Nanobody substitutions against a Lactobacillus crispatus FCD domain protein

The target was an FCD domain-containing protein from Lactobacillus crispatus, possibly just one domain of it. The nanobody (VHH) sat on a mostly helical surface that included a short loop. All structures and outcomes here were computed, and none was tested in the lab.

Target sequence: MTLAELKDNYDLRSLLESYALEKNFPNLDPQLANDYGIKFQEILAKHDWQAYLKLDELFHVFLTENTGNPTLQRTIDLLRTQTNRMRYAIVDNDRCMKSSVQEIMDIISAVEKKDILLASNALKKHIKNVYDWEQQFLQK

Starting nanobody: EVQLVESGGGLVQPGRSLTLSCAASGFTSSIDAMGWYRQAPGKQRELVAAINDVITYYADSVKGRFTISRDNAKNSIYLQMNSLRPEDTALYYCAASEDLDAKIYWGQGTQVTVSS

Modelled complex:
């Protein structure tokens, strides 16, 4: 995957995931979001990168799944799958995980506050920061 | 530079109406969403209403009384506030986000005071 292809993928992810989050927002259960937050913090404390990657996948589906548009969810899943090799290749995964868990907690906080603008923006910020981590491997 | 300019605040009696306006300028890319927040003394800032191409959102406390609308030709949003209550007294802020930028831009606010 080229740097340009990675950027195009993450640009589409940002647009589609924020759209899906906004459509799904009335369906999000704040208690369930809080439960994800507890699990992310436990995983961070154990330094378990593989568990983090699995939970991150489930959390992104949780944010976007109930839009009434299954084609949207399948497209988002495809975009995330295309970058899996890049995510697994991150060597300094503890620093990435610590940064990413904080970004995820910001999304969760916005969901708990029922602030759709803040939630959508926090998700876009998280996606951009993940791109910044992954692009570093292509520049080597 | 990016500017959000609110207007239309003032002192009104309970049960009356106000319309707030927010004009946006200086954005370098497409605006994704715009919205109205409010902050009462001693309280945290809260989202009142938001609008983009996907959704129109209202906080439960204002549903049925407030209406958000957008005029894309003027890059402006409006908040029609009907049946105002003393509890609606707050500093009202316009906010906007861009499609691919992870930043929220804020106006300076316009005061709405509802009292006898």
């Amino acid at each position: 995957m080229t740097l340009a292809e990675l950027k195009d993928n993450y640009d589409l992810r940002s647009l589609l995931e924020s759209y899906a989050l906004e459509k799904n927002f009335p369906n999000l259960d704040p208690q369930l979001a809080n439960d994800y937050g507890i699990k992310f913090q436990e995983i961070l404390a154990k330094h378990d990168w593989q568990a983090y990657l699995k939970l991150d996948e489930l959390f992104h589906v949780f944010l976007t799944e109930n839009t009434g548009n299954p084609t949207l969810q399948r497209t988002i899943d495809l975009l995330r799958t295309q970058t899996n090799r890049m995510r697994y290749a991150i060597v300094d995964n503890d620093r990435c995980m610590k940064s990413s868990v904080q970004e995820i907690m910001d999304i969760i906080s916005a969901v708990e506050k029922k602030d759709i603008l803040l939630a959508s923006n926090a998700l876009k910020k998280h996606i951009k920061n993940v791109y910044d981590w992954e692009q570093q491997f292509l520049q080597k | 530079e990016v500017q959000l300019v609110e207007s239309g605040g003032g002192l009104v009696q309970p049960g009356r109406s106000l319309t707030l306006s927010c004009a946006a300028s200086g954005f370098t890319s497409s605006i994704d969403a715009m919205g109205w927040y409010r902050q009462a003394p001693g309280k945290q800032r809260e989202l009142v209403a938001a609008i983009n191409d996907v959704i129109t959102y209202y906080a439960d406390s204002v549903k049925g009384r407030f209406t958000i609308s957008r005029d894309n030709a003027k890059n402006s949003i409006y908040l029609q506030m009907n049946s105002l209550r003393p509890e609606d007294t707050a500093l009202y802020y316009c906010a906007a986000s861009e499609d691919l930028d992870a930043k929220i831009y804020w106006g300076q606010g316009t005061q709405v005071t509802v009292s006898s």

Numbering runs sequentially along each chain, with no antibody scheme. At the start, the binder's CDR2 lay against target Tyr19, Glu22, Lys23 and Ile116, its framework met target Asp115, and its CDR3 stretched from target Asp11 and Leu15 to the helix carrying Leu117, Asn121 and Lys124. Each mutant was built on and compared with the baseline, meaning the best design up to that point.

1. Binder Val54 to Phe with Tyr57 to Asp, both in CDR2, lowered predicted affinity. Val54 had rested against target Tyr19 and Lys23, whereas Phe kept only Tyr19. Tyr57 had hydrogen-bonded to the backbone of target Lys114 and covered Ile116, while Asp merely grazed Phe25 and Lys114. The lost packing probably mattered, though either substitution could have been responsible.

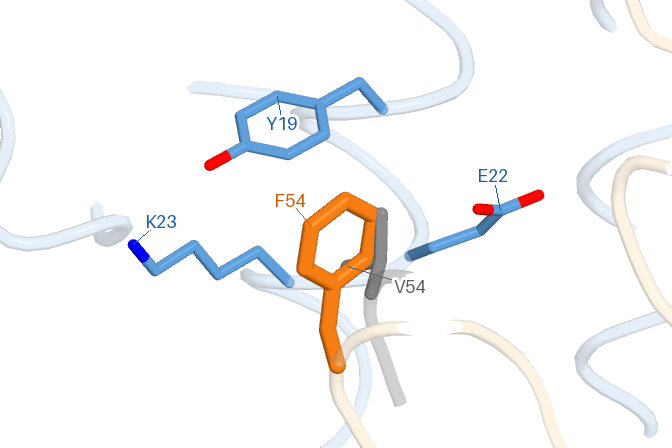
Val54 to Phe is shown with the old side chain in gray, the new one in orange, and target Tyr19, Glu22 and Lys23 in blue. Here and below, any dashes link polar atoms that lie close in one sampled model; some don't hold up in repeat predictions, and the text doesn't count them.

2. Ala33 to Ser and Gly35 to Ile, in the binder's CDR1, made the modelled interaction far weaker. Both original residues lightly touched target Leu117, and the mutant could not be placed reliably. A branched side chain may not fit where glycine sat, but its effect was not separated from the serine's.

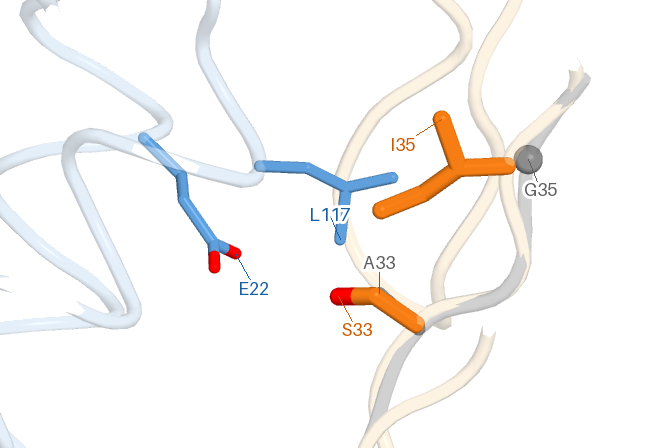
Ala33 to Ser and Gly35 to Ile are overlaid on the baseline pose beside target Glu22 and Leu117.

3. Ser97 to Trp, alone in CDR3, was predicted to destabilize the complex severely. The serine had just reached target Lys124, and with tryptophan no dependable binding pose emerged. The indole ring was probably too bulky for this spot.

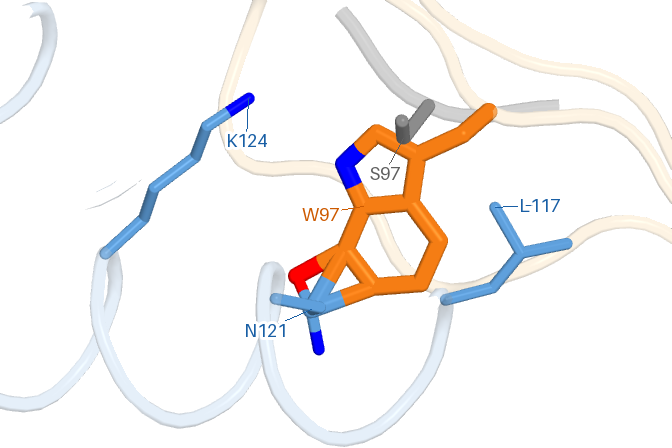
Ser97 to Trp appears with target Leu117, Asn121 and Lys124.

4. The mutant combining Gly35 to Tyr with Asn52 to His underperformed badly in silico. Binder Asn52, in CDR2, had hydrogen-bonded to target Glu22, and binder Gly35 had brushed target Leu117. The new placement was too uncertain to read contacts from, although crowding at position 35 was again plausible.

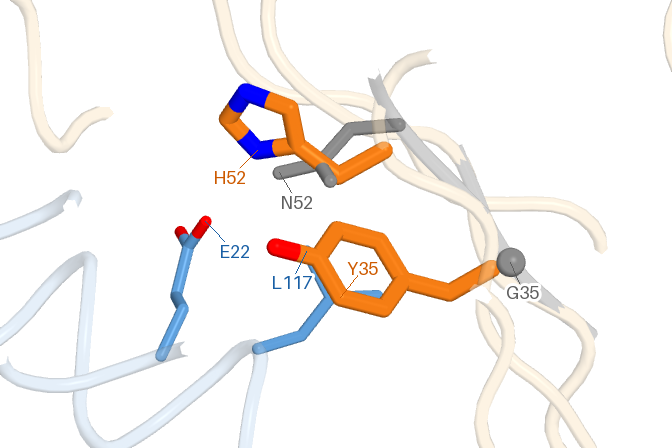
Asn52 to His and Gly35 to Tyr are superimposed on the baseline pose near target Glu22 and Leu117.

5. With binder Gly35 to Tyr and Leu100 to Trp, predicted affinity fell steeply. Leu100, in CDR3, had leaned on target Asp11 and Leu15, but the mutant found no convincing pose. The recurring enlargement of Gly35 was a likely cause, though the tryptophan may have contributed.

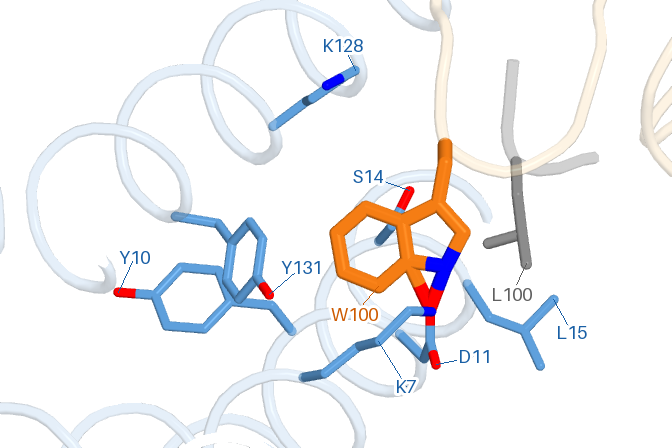
Leu100 to Trp is drawn among target Lys7, Tyr10, Asp11, Ser14, Leu15, Lys128 and Tyr131.

6. Binder Ala33 to Trp plus Leu100 to Phe greatly weakened the modelled interaction. Trp33 pressed against target Leu117 and Asn121 and hydrogen-bonded to the latter, while Phe100 kept the leucine's partners. Elsewhere, binder Leu47 gained target Leu117 and binder Ser97 bonded to target Asn121, but binder Asp99 and Ile104 lost target Leu15 and Leu118, respectively. These contacts did not explain so large a drop.

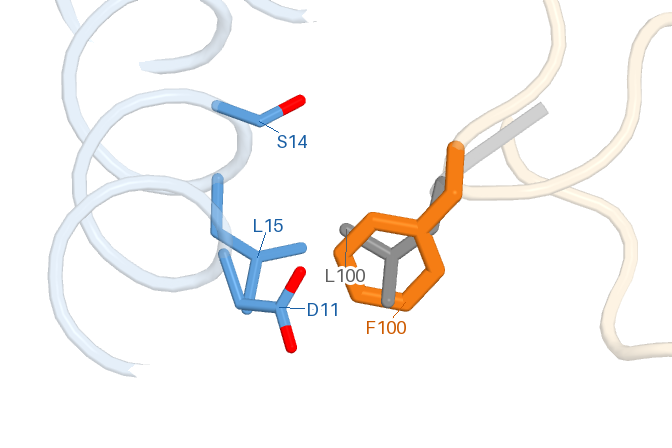
Leu100 to Phe is shown beside target Asp11, Ser14 and Leu15.

7. Binder Tyr57 to Thr and Ser97 to Thr left predicted affinity about unchanged. Thr57 gave up the bond to the target Lys114 backbone and only skimmed Ile116, while Thr97 settled against target Leu117. A loss and a gain may have cancelled, or neither mattered much. The starting design remained the baseline.

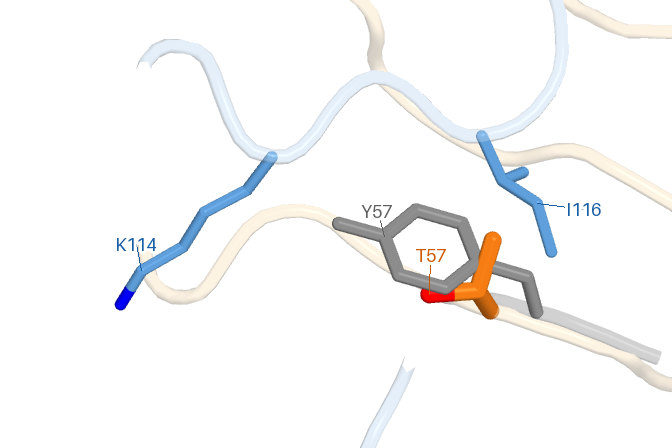
Tyr57 to Thr appears with target Lys114 and Ile116.

8. Ser97 to Glu and Leu100 to Glu, both in CDR3, were predicted to stabilize the complex and were carried forward. Where serine had hardly reached target Lys124, Glu97 formed a salt bridge with it, and also packed against and hydrogen-bonded to target Asn121. Glu100 had no lasting target contact. Binder Tyr57 picked up target Phe25, while binder Glu98, Asp99 and Ile104 lost their respective contacts with target Lys124, Leu15 and Leu118. A flexible carboxylate suits a lysine and an amide, so Glu97 was the likelier contributor, though it was not tested alone.

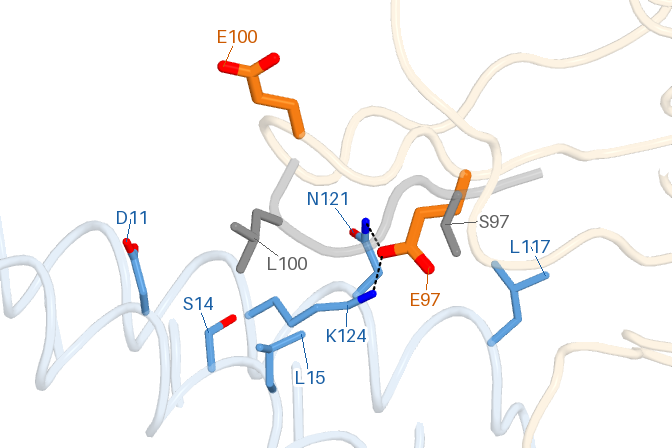
Ser97 to Glu and Leu100 to Glu are drawn with target Asp11, Ser14, Leu15, Leu117, Asn121 and Lys124.

9. Binder Val54 to Pro increased predicted affinity and joined the baseline. Proline gave up the valine's packing on target Tyr19 and Lys23 and made no steady contact itself. However, binder Ile55 traded target Ile116 for Tyr19, binder Asn52 packed against target Glu22, and binder Ala33 closed onto target Leu117. Proline restricts the backbone, so it may have shaped CDR2 in a way that seated other residues better.

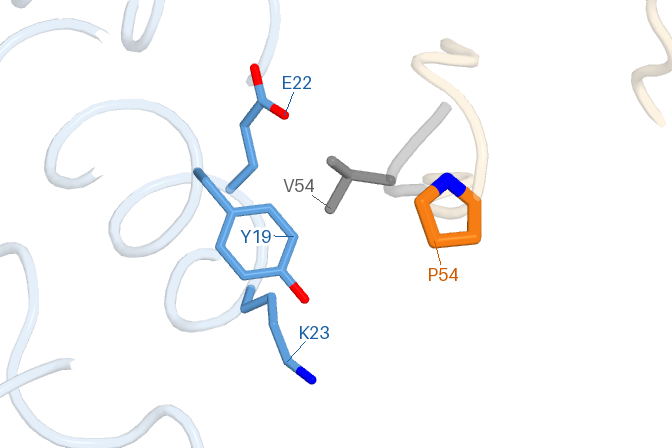
Val54 to Pro is shown near target Tyr19, Glu22 and Lys23.

10. After binder Ala33 to Asp, the modelled interaction became much weaker. The alanine's methyl group had rested on target Leu117, and the mutant had no trustworthy pose. Placing a larger, charged group against that leucine was probably costly.

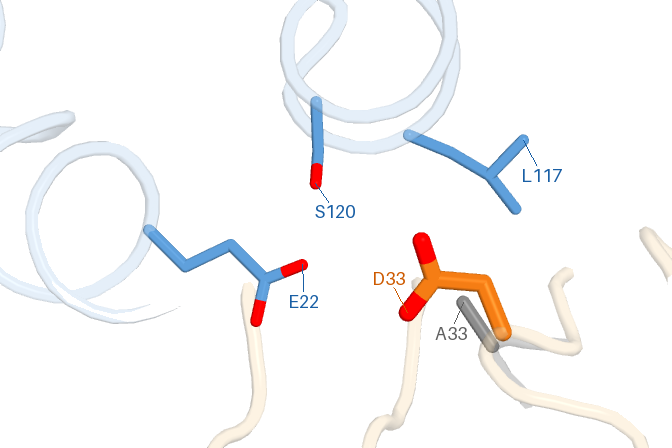
Ala33 to Asp is overlaid on the baseline pose with target Glu22, Leu117 and Ser120.

11. Binder Gly35 to Pro with Tyr57 to Leu fell far behind the baseline in silico. Tyr57 had covered target Phe25 and Ile116, and Gly35 had sat at the edge of target Leu117. No reliable pose remained. Proline could have distorted the strand at position 35, and leucine may have replaced the aromatic ring poorly.

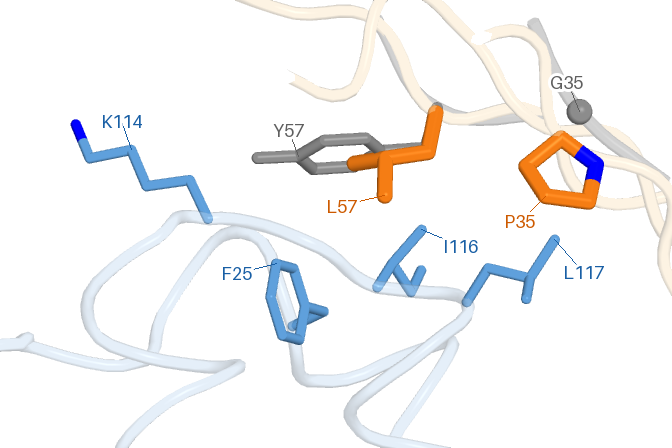
Tyr57 to Leu and Gly35 to Pro are laid onto the baseline pose beside target Phe25, Lys114, Ile116 and Leu117.

12. Ile55 to Lys and Tyr57 to Leu, in CDR2, sharply decreased predicted affinity. Ile55 had nestled among target Tyr19, Glu22 and Lys23, with Tyr57 on target Phe25 and Ile116, and the mutant's placement was uncertain. Lysine might have paired with target Glu22, but it also put charge into a packed spot near Lys23. Either substitution could have done the damage.

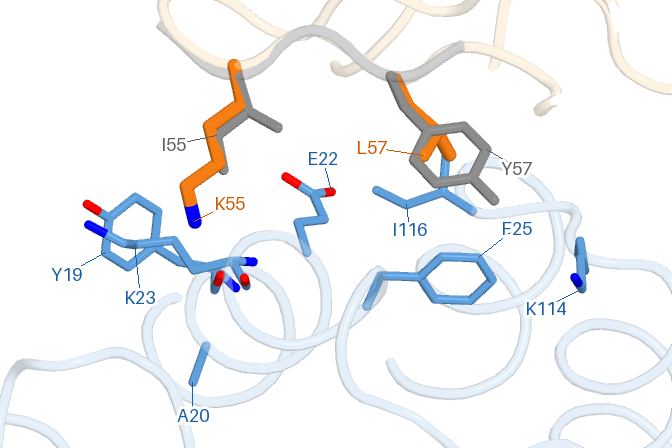
Tyr57 to Leu and Ile55 to Lys are superimposed on the baseline pose with target Tyr19, Ala20, Glu22, Lys23, Phe25, Lys114 and Ile116.

13. The CDR3 mutant with Asp99 to Ser and Ala102 to Leu outperformed the baseline in silico and replaced it. Position 99 had no stable target contact before or after. Leu102 kept the alanine's backbone hydrogen bond to target Asn121 and its packing on Lys125, and added Lys124. Leucine plausibly covered the hydrocarbon stems of those lysines better, although an indirect effect of Ser99 could not be excluded.

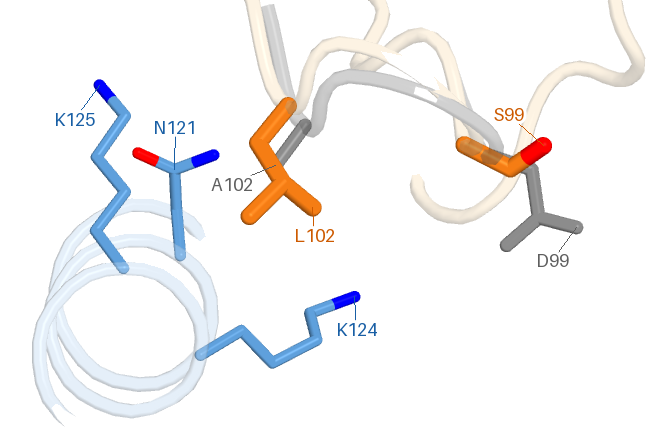
Ala102 to Leu and Asp99 to Ser appear with target Asn121, Lys124 and Lys125.

14. Binder Asn52 to His made no appreciable difference to predicted affinity and was not kept. Histidine hydrogen-bonded to and packed against target Glu22, just as asparagine had. This tolerance pointed to Gly35 to Tyr as the problem in mutant 4, though the baseline had since changed.

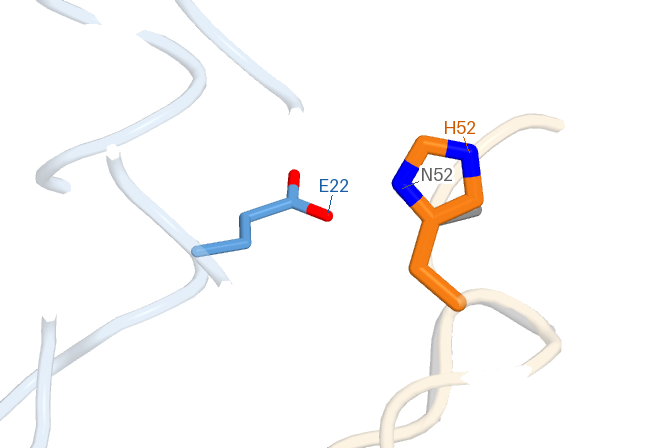
Asn52 to His is shown beside target Glu22.

15. Binder Asn52 to Lys together with Leu102 to Gln was predicted to destabilize the complex. Lys52 exchanged the hydrogen bond to target Glu22 for a salt bridge, but came close to the like charge of target Lys124. Gln102 held on to target Asn121 and Lys124 but lost Lys125, and binder Tyr57 regained its bond to the target Lys114 backbone. Repulsion, reduced packing or both may have outweighed the gains.

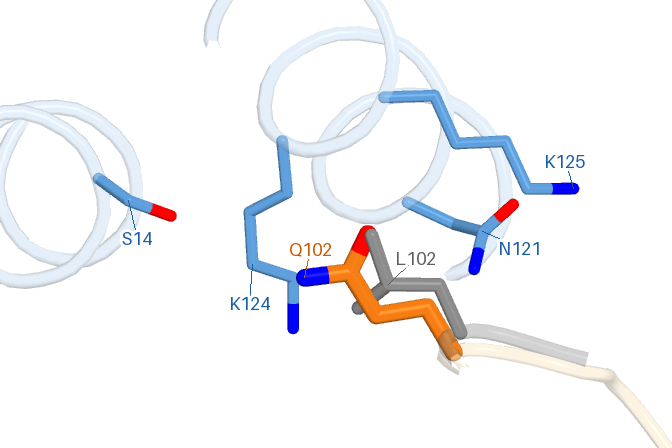
Leu102 to Gln is drawn with target Ser14, Asn121, Lys124 and Lys125.

The best design was mutant 13, which carried Val54 to Pro, Ser97 to Glu, Asp99 to Ser, Leu100 to Glu and Ala102 to Leu. It far outperformed the start in silico, and its interface was predicted with confidence.

Final nanobody: EVQLVESGGGLVQPGRSLTLSCAASGFTSSIDAMGWYRQAPGKQRELVAAINDPITYYADSVKGRFTISRDNAKNSIYLQMNSLRPEDTALYYCAAEESEDLKIYWGQGTQVTVSS

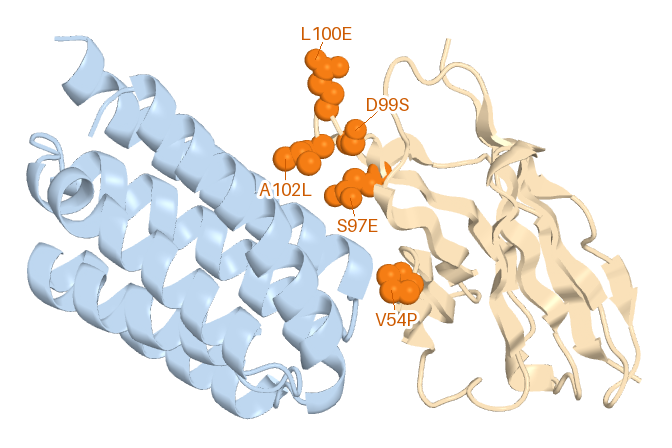
The whole final complex is shown with the target in pale blue, the binder in pale orange, and the side chains that differ from the start as orange spheres.

Against the helix bearing target Asn121, Lys124 and Lys125, the predictions favored acidic residues at binder positions 32 and 97, both paired with target Lys124, and a leucine at binder 102 with its backbone bonded to target Asn121. Target Leu117 was best met by nonpolar binder residues, the small Ala33 and Ile104. In CDR2, they favored a neutral hydrogen-bond donor at 52 facing target Glu22, proline at 54, and hydrophobic packing from Ile55 and Tyr57, although threonine at 57 was tolerated in one pairing. The framework also took part, with binder Tyr37 and Leu47 on target Asp115 and binder Asp60 paired with target Lys114.

The clearest things to avoid were aspartate at binder 33 and tryptophan at 97. Every mutant that replaced binder Gly35 also fared far worse, though each carried a second substitution. With the same caveat, the predictions disfavored tryptophan at 33, lysine at 52 or 55, leucine or aspartate at 57, and glutamine at 102.